A binder for this site on SpaK, a type III secretion system chaperone from Pararobbsia, faced a problem of mixed chemistry. Nonpolar side chains lay beside acidic ones and the polar backbone of a strand, and any polar group stripped of water would need a new partner.

The target sequence: MHVDVVALLEEGLRMVGRESLISPGLEAHSTIALDFNDSASIMIDQIDGDIWFSATLEITDERWESAALAILECVSEQSEYIASRAPSIFKRPGLVDLYALVSENFLGDAEAFLSALEGFQARVHQLFEVIA

The starting minibinder, 94 residues long: NDDDNAPPLRGTLTDDDIILILNLKEDDVEEVKEELEKLSGREVRVIIIEDDDDDGRARFRFEIEVDEDEDEDEVERLFLRLVALAISMMAKSR

Computed backbone of the complex, before any changes:
């Protein structure tokens, strides 16, 4: 039951907040998308002044079961740039989502933000390798 | 809604290119180009992808060639630096 509320909030973040608080030149549905060779795409969303990193990875149910411990170990590691210290993980049929609220300490300048983004990309790549 | 089919920034790193697609006012394009060239030390080519007459904005593709001989880690780092710069410039461009 409580999982539904958390899932609703996280799902809402993907669906809500196409409104951008950045430049007046931005449209609603403002999501920044980054595509990489040999890794999952990363999304960056701004919602009410908060910056979220996310990624969605494909995984079969069989692989989910066989790699569960490795997945848990990957996503439970803590990172300084994540406000909650570790990312949220959300399993759907055939998919797994990874979400991270970026700590305000990493939004003050481009180098700090780059460090956070590099950290998230590394985590996404690690998870990508675990479930491949 | 047909008007909402593209993000304000999409970055793509391929074997041959760093590509940034930005939804910008025309007046901002030259400053973005110059800052990307300054950060990368490379020529940046700008292409208008889609001109939306009624919204006062257009989608612009900024391309930077990447040599296949370059260190993959260094190229990825450059890509992320360019993305961070573009985001910062969009945030300041009100």
């Amino acid at each position: 039951m409580h999982v539904d509320v958390v899932a609703l909030l996280e799902e809402g973040l993907r669906m809500v907040g196409r409104e951008s608080l950045i430049s007046p030149g931005l449209e609603a549905h403002s999501t920044i998308a980054l595509d990489f060779n040999d890794s999952a795409s990363i999304m960056i969303d701004q919602i009410d002044g908060d910056i979220w990193f996310s990624a969605t990875l494909e995984i079969t149910d069989e692989r989910w079961e066989s790699a569960a411990l490795a997945i848990l170990e990957c996503v439970s590691e803590q990172s300084e740039y994540i406000a909650s210290r570790a990312p949220s993980i959300f399993k759907r049929p055939g998919l797994v989502d990874l979400y991270a609220l970026v700590s305000e300490n990493f939004l003050g300048d481009a180098e700090a933000f780059l460090s956070a983004l590099e950290g998230f990309q590394a985590r996404v790549h690690q998870l990508f390798e675990v479930i491949a | 809604n047909d008007d909402d089919n593209a993000p304000p920034l999409r970055g793509t790193l391929t074997d041959d290119d760093i590509i940034l697609i930005l939804n910008l006012k025309e007046d901002d394009v030259e400053e973005v180009k110059e800052e990307l060239e300054k950060l990368s030390g490379r020529e940046v080519r700008v292409i208008i992808i889609e001109d939306d007459d009624d919204d006062g904005r257009a989608r612009f593709r900024f391309e930077i060639e990447v040599d296949e001989d370059e260190d993959e880690d260094e190229v990825e780092r450059l890509f992320l630096r360019l993305v961070a710069l573009a985001i910062s410039m969009m945030a300041k461009s009100r």

All structures and binding effects here were computational predictions, with no experimental measurement behind them. Each step mutated the incumbent, the best design up to then. Target residues are marked as SpaK's, and all others belong to the binder.

Step 1 combined P7I, R10P and E76M, and computed binding went down sharply, leaving no reliable pose. P7 and E76 had only grazed the target, but R10, in the first strand, had formed a salt bridge with SpaK D35. Proline removed that charge and may have distorted the strand.

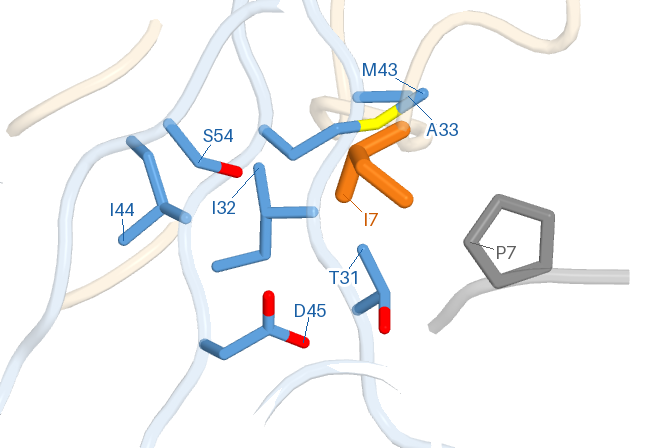
P7I overlaid on the earlier pose near SpaK T31, I32 and A33, with the old side chain gray, the new one orange and target residues blue. These views use one predicted model apiece and draw its polar contacts as dashes; the description keeps to bonds found in a majority of the models.

Step 2 made the loop mutations D4R and T14V, and predicted affinity was lower. The original residues had merely brushed SpaK H29 and N37, respectively, which did little to explain why the variant could not be placed with confidence.

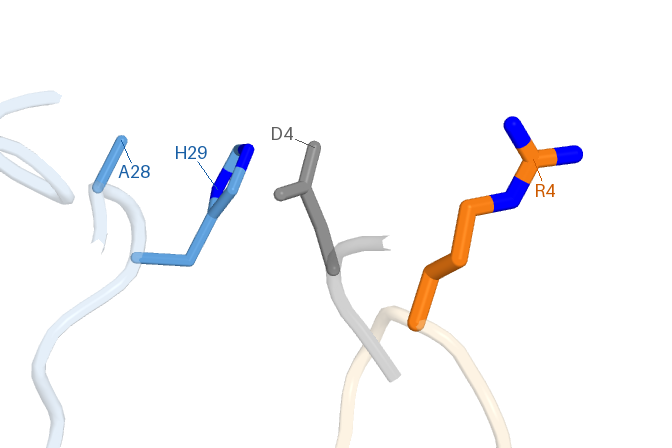
D4R overlaid on the earlier pose near SpaK A28 and H29.

With R57N, F79K and L80A in step 3, computed binding dropped steeply and the pose became uncertain. R57 was peripheral, but F79 and L80, in the second helix, had both rested on SpaK F36, with L80 also reaching SpaK L117 and E118. Lysine and alanine probably dismantled this hydrophobic cluster.

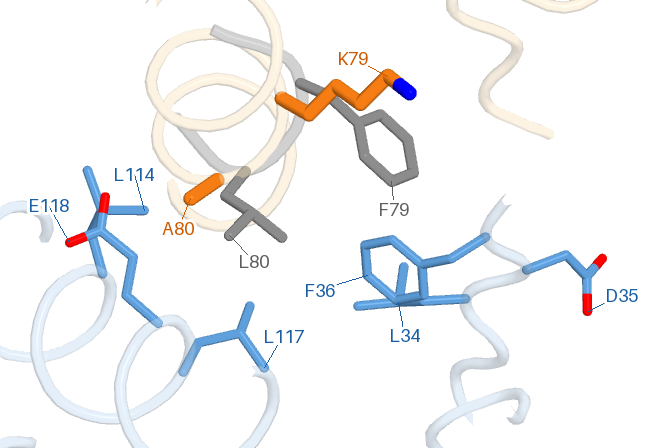
L80A and F79K overlaid on the earlier pose near SpaK F36, L117 and E118.

Step 4 introduced L9F, L80V and A91L, giving much lower predicted affinity and no dependable pose. L9 had lain against SpaK I32 while pairing its backbone with SpaK A33, whereas A91 hardly met the target. Phenylalanine may have crowded the strand, and valine may have fallen short of L80's partners.

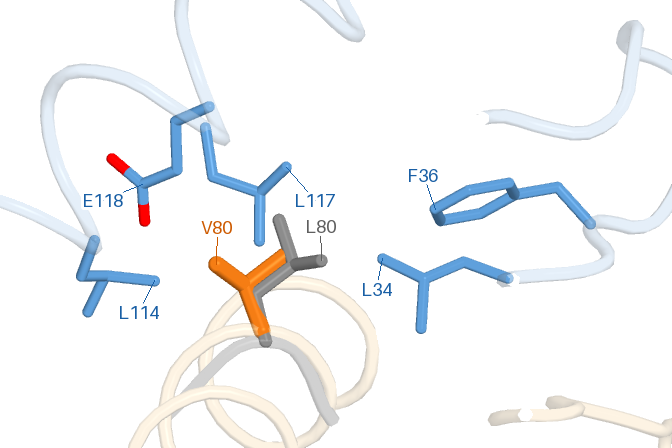
L80V overlaid on the earlier pose near SpaK F36, L117 and E118.

P8K, L80A and A84K, in step 5, sent computed binding far down, without a settled pose. P8 had packed against SpaK L26 and S30, while A84 had no stable contact. Shortening L80 was again a suspect, though either lysine could have contributed.

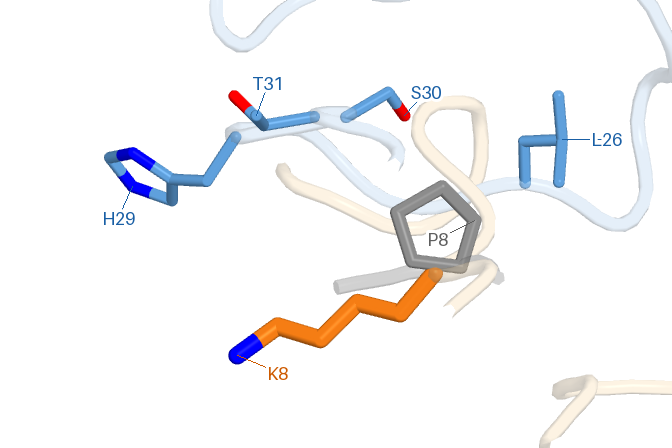
P8K overlaid on the earlier pose near SpaK L26 and S30.

Step 6 paired D4S with L9F, and predicted affinity was lower, with the placement unclear. Since D4 scarcely touched SpaK, the likelier cause was an aromatic ring fitting poorly where leucine had met SpaK I32.

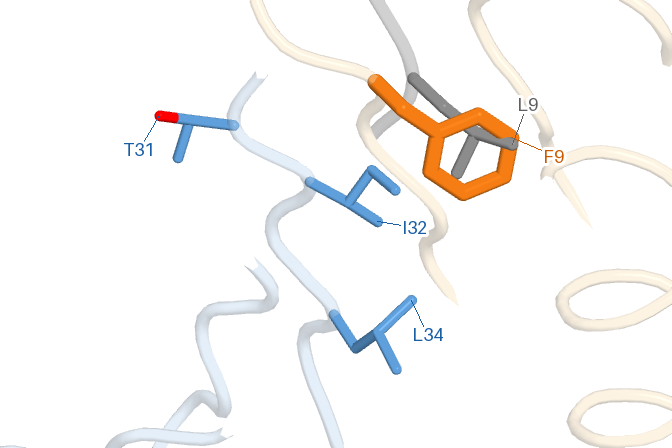
L9F beside SpaK T31, I32 and L34.

For R10I and E76L in step 7, computed binding went down heavily and no trustworthy pose emerged. E76 had sat at the fringe of SpaK F36 and Q121. Isoleucine suits a strand but could not replace R10's salt bridge, suggesting that the charge mattered.

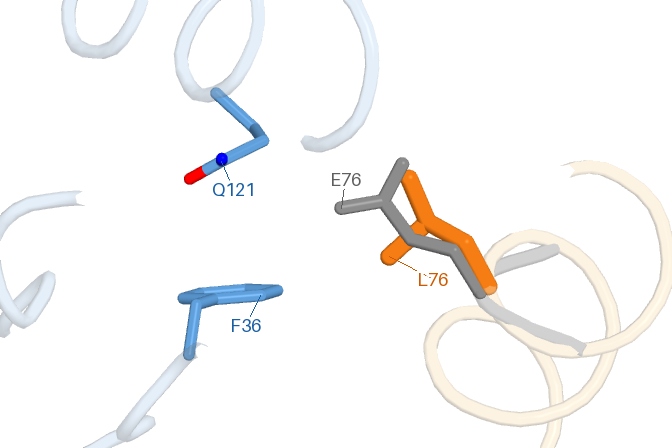
E76L overlaid on the earlier pose near SpaK F36 and Q121.

Step 8 brought T12H, L13H and R57T, and predicted affinity was far lower. T12 and the backbone of L13 had both hydrogen-bonded to SpaK D35. Adjacent histidines may have disturbed that pairing, although the pose was too uncertain to tell.

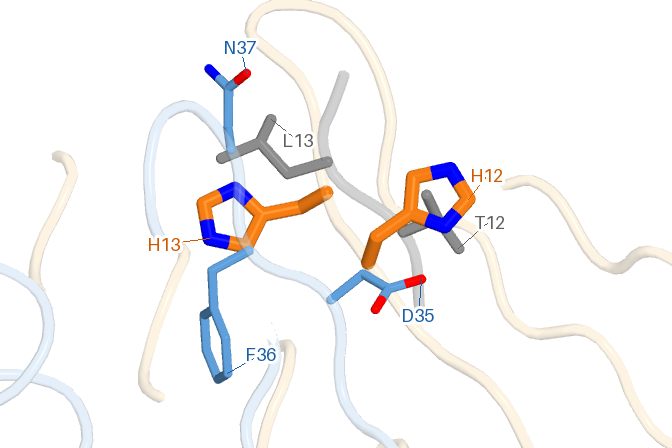
L13H and T12H beside SpaK D35, F36 and N37.

Step 9 tried R10Q with F79Y, and computed binding went down, again without a clear pose. Glutamine lacked the charge to complement SpaK D35, and tyrosine added a hydroxyl to the ring that had met SpaK F36. Either could have been costly.

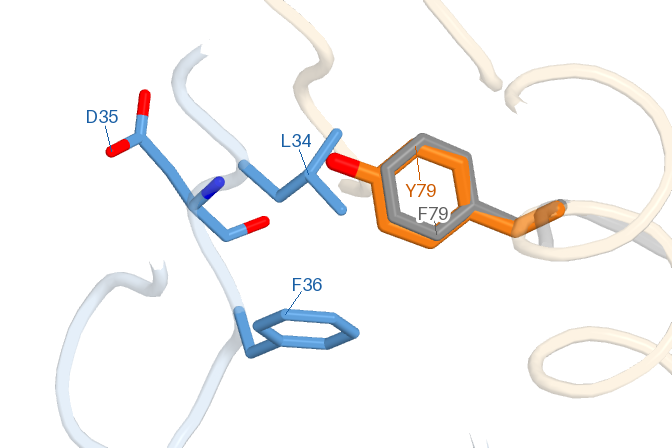
F79Y overlaid on the earlier pose near SpaK L34, D35 and F36.

D4L and T14I followed in step 10, with lower predicted affinity and no firm placement. Both made marginal loop positions hydrophobic, and the faint original contacts offered no explanation.

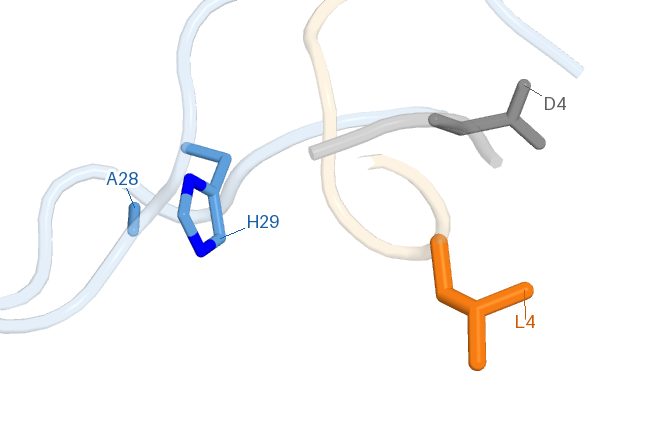
D4L beside SpaK A28 and H29.

In step 11, L9A and L13R drove computed binding down sharply, and the pose was unresolved. Alanine gave up most of the side chain that had covered SpaK I32, while arginine put a charge at a position paired with the target's strand. Both plausibly weakened that pairing.

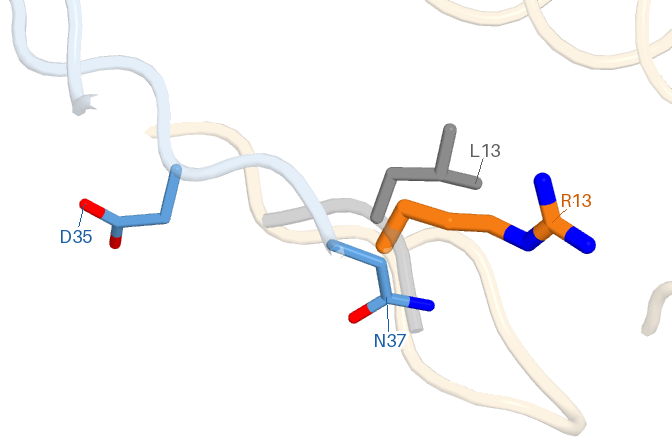
L13R overlaid on the earlier pose near SpaK D35 and N37.

Step 12 combined D15W, R57H and R77W, and predicted affinity was lower, with no credible pose. Both arginines had been marginal at the interface. D15, however, had hydrogen-bonded to SpaK N37, an interaction tryptophan was unlikely to reproduce.

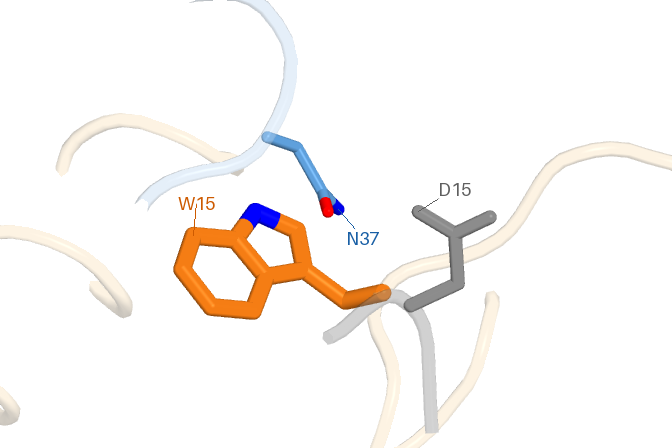
D15W overlaid on the earlier pose near SpaK N37.

Step 13 introduced D55T and R77H, and computed binding went up, making this variant the incumbent. The pose shifted, and H77 hydrogen-bonded to SpaK E118, which arginine had only skimmed. A compact polar ring may have suited that spacing. Position 55 had no lasting contact before or after, but an indirect contribution remained possible.

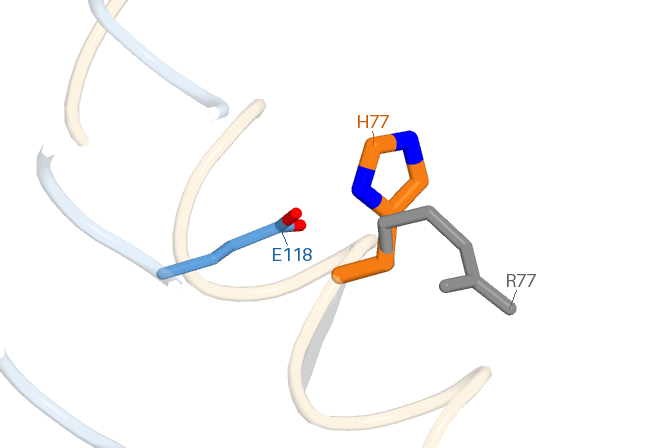
R77H beside SpaK E118, with the old binder overlaid on the new pose.

D15S, A84W and M90R, in step 14, gave much lower predicted affinity and an indeterminate pose. Serine may have lost D15's bond to SpaK N37, and M90 had lacked a steady partner. A84 now lay just against SpaK L9 and L114, where tryptophan was probably too bulky.

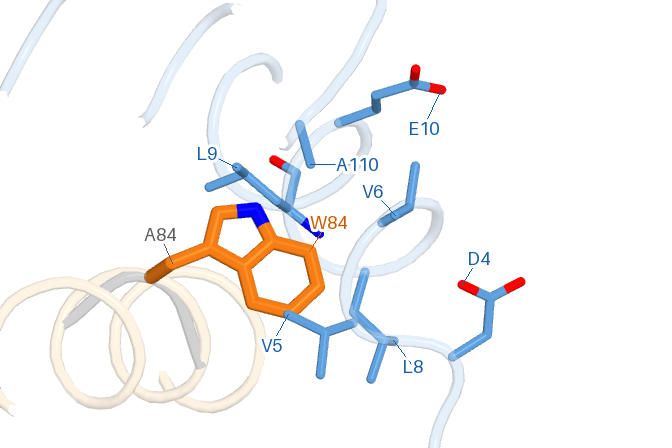
A84W overlaid on the earlier pose near SpaK V5, L8 and L9.

With E72K, E76T and I87M in step 15, predicted affinity was higher, and all three were carried forward. M87 kept isoleucine's contact with SpaK I32 and also reached SpaK F113, plausibly through its longer, flexible chain. K72 came within grazing distance of SpaK D38, replacing a like charge with an opposite one, while T76 stayed marginal. The pose also moved, bringing S88 against SpaK L9, so no single mutation could be credited.

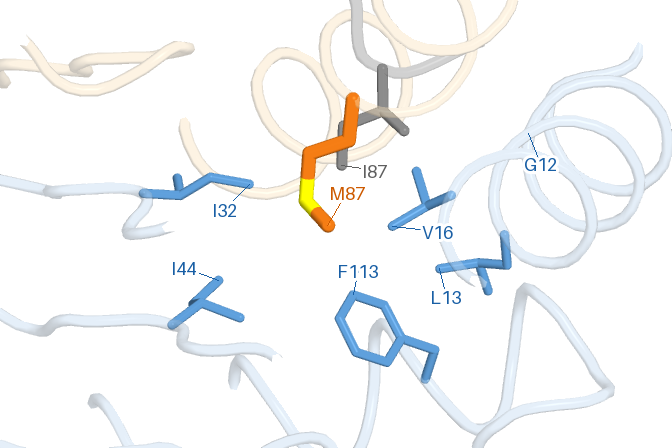
I87M among SpaK V16, I32, I44 and F113.

Step 16 added A84V, S88I and R94Q, and computed binding went up, giving a new incumbent. Alanine had hardly reached the target, whereas V84 packed against SpaK F113 and L114. I88 gave up serine's hydrogen bond to the backbone of SpaK L8 but kept its contacts with SpaK L9 and G12, and Q94 stayed peripheral. Fuller hydrophobic packing probably outweighed the losses, which included T12's hydrogen bond to SpaK D35 and A91's contact with SpaK M15.

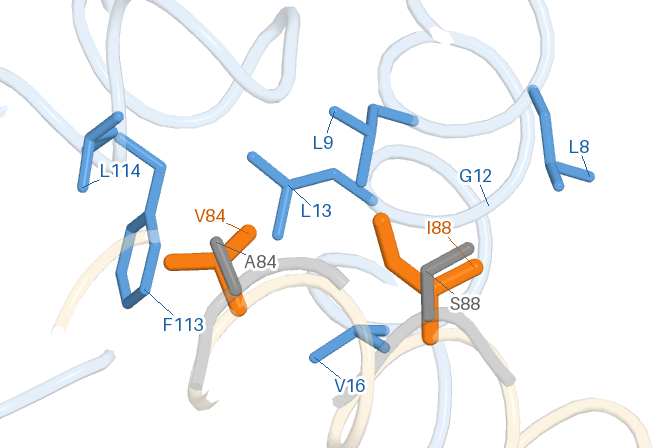
S88I and A84V among SpaK L9, G12, F113 and L114.

Step 17 tested L13I and F79Q, and predicted affinity was lower. I13 rested on SpaK N37, having lost leucine's contact with SpaK F36 and its backbone bonds to SpaK D35 and N37. Q79 still met SpaK F36 and bonded to the backbone of SpaK D35, but let go of SpaK L34. As the pose shifted, D15 and H77 lost their hydrogen bonds too, and gains at T12, T76 and L80 apparently could not compensate.

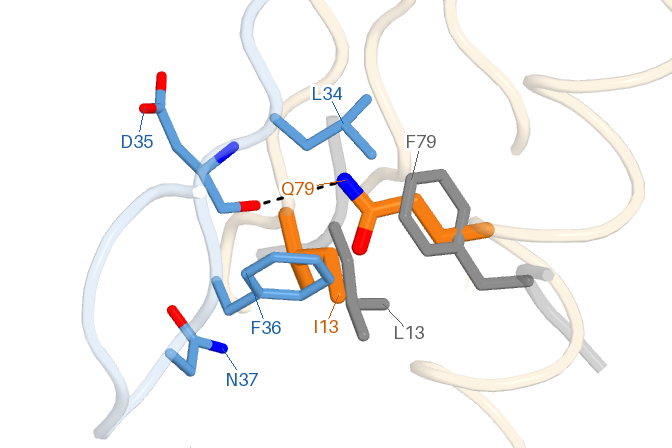
L13I and F79Q beside SpaK L34, D35, F36 and N37.

After L13F, V84A and L85A in step 18, computed binding went down steeply. F13 preserved leucine's contacts, which pointed toward the helix. Position 84 traded SpaK F113 and L114 for SpaK L9, and position 85 moved from SpaK L9 to SpaK L13. In the altered pose, R81 lost SpaK L114 and M87 lost SpaK F113, suggesting that the alanines were too small to keep the helix seated.

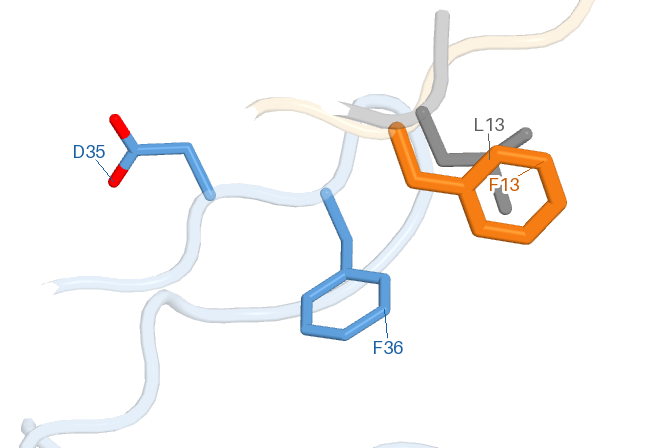
L13F beside SpaK D35 and F36.

Step 19 made D4R, N23H and F79R, and predicted affinity was far lower, with no convincing pose. Neither D4 nor N23 had held a stable contact. The likeliest cause was placing a charge where phenylalanine had covered SpaK L34 and F36.

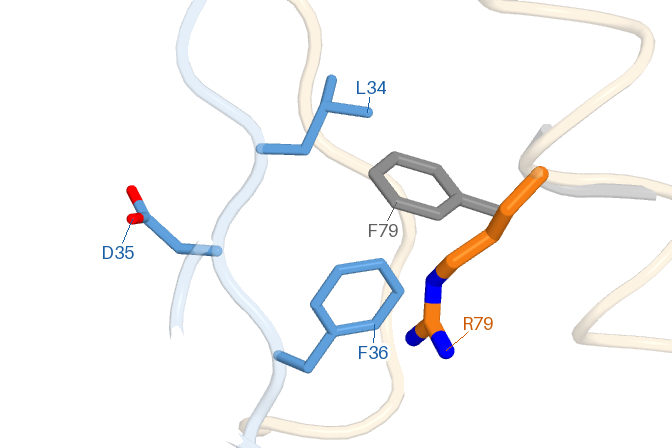
F79R overlaid on the earlier pose near SpaK L34, D35 and F36.

The best design was therefore the incumbent from step 16, carrying D55T, E72K, E76T, R77H, A84V, I87M, S88I and R94Q. Its predicted affinity was far higher than the starting design's, and its interface was modelled with confidence.

Its sequence: NDDDNAPPLRGTLTDDDIILILNLKEDDVEEVKEELEKLSGREVRVIIIEDDDDTGRARFRFEIEVDEDEDKDEVTHLFLRLVVLAMIMMAKSQ

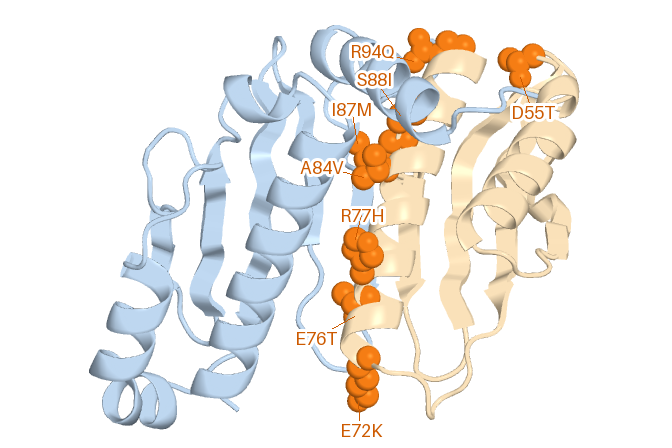
The final complex, with SpaK pale blue, the binder pale orange and the mutated side chains as orange spheres.

The predictions favored a binder that paired a strand with SpaK and laid a hydrophobic helix alongside it. In the strand, L9, G11 and L13 supplied backbone hydrogen bonds along SpaK A33, D35 and N37, with leucine preferred at both ends. The helix needed nonpolar side chains of fitting size: F79 and V83 on SpaK L34, F79 also on SpaK F36, L80 on SpaK L117, V84 and M87 on SpaK F113, and L85 and I88 on SpaK L9. Around this core, the final model matched polar partners, with salt bridges from R10 to SpaK D35 and K72 to SpaK D38, and hydrogen bonds from H77 to SpaK E118 and D15 to SpaK N37.

Because mutations always came in groups, the cautions were inferences. The predictions argued against removing the charge at position 10, putting polar or charged groups at 79, shortening 80 or 85, and placing anything as large as lysine or tryptophan at 84, where they favored valine's modest bulk.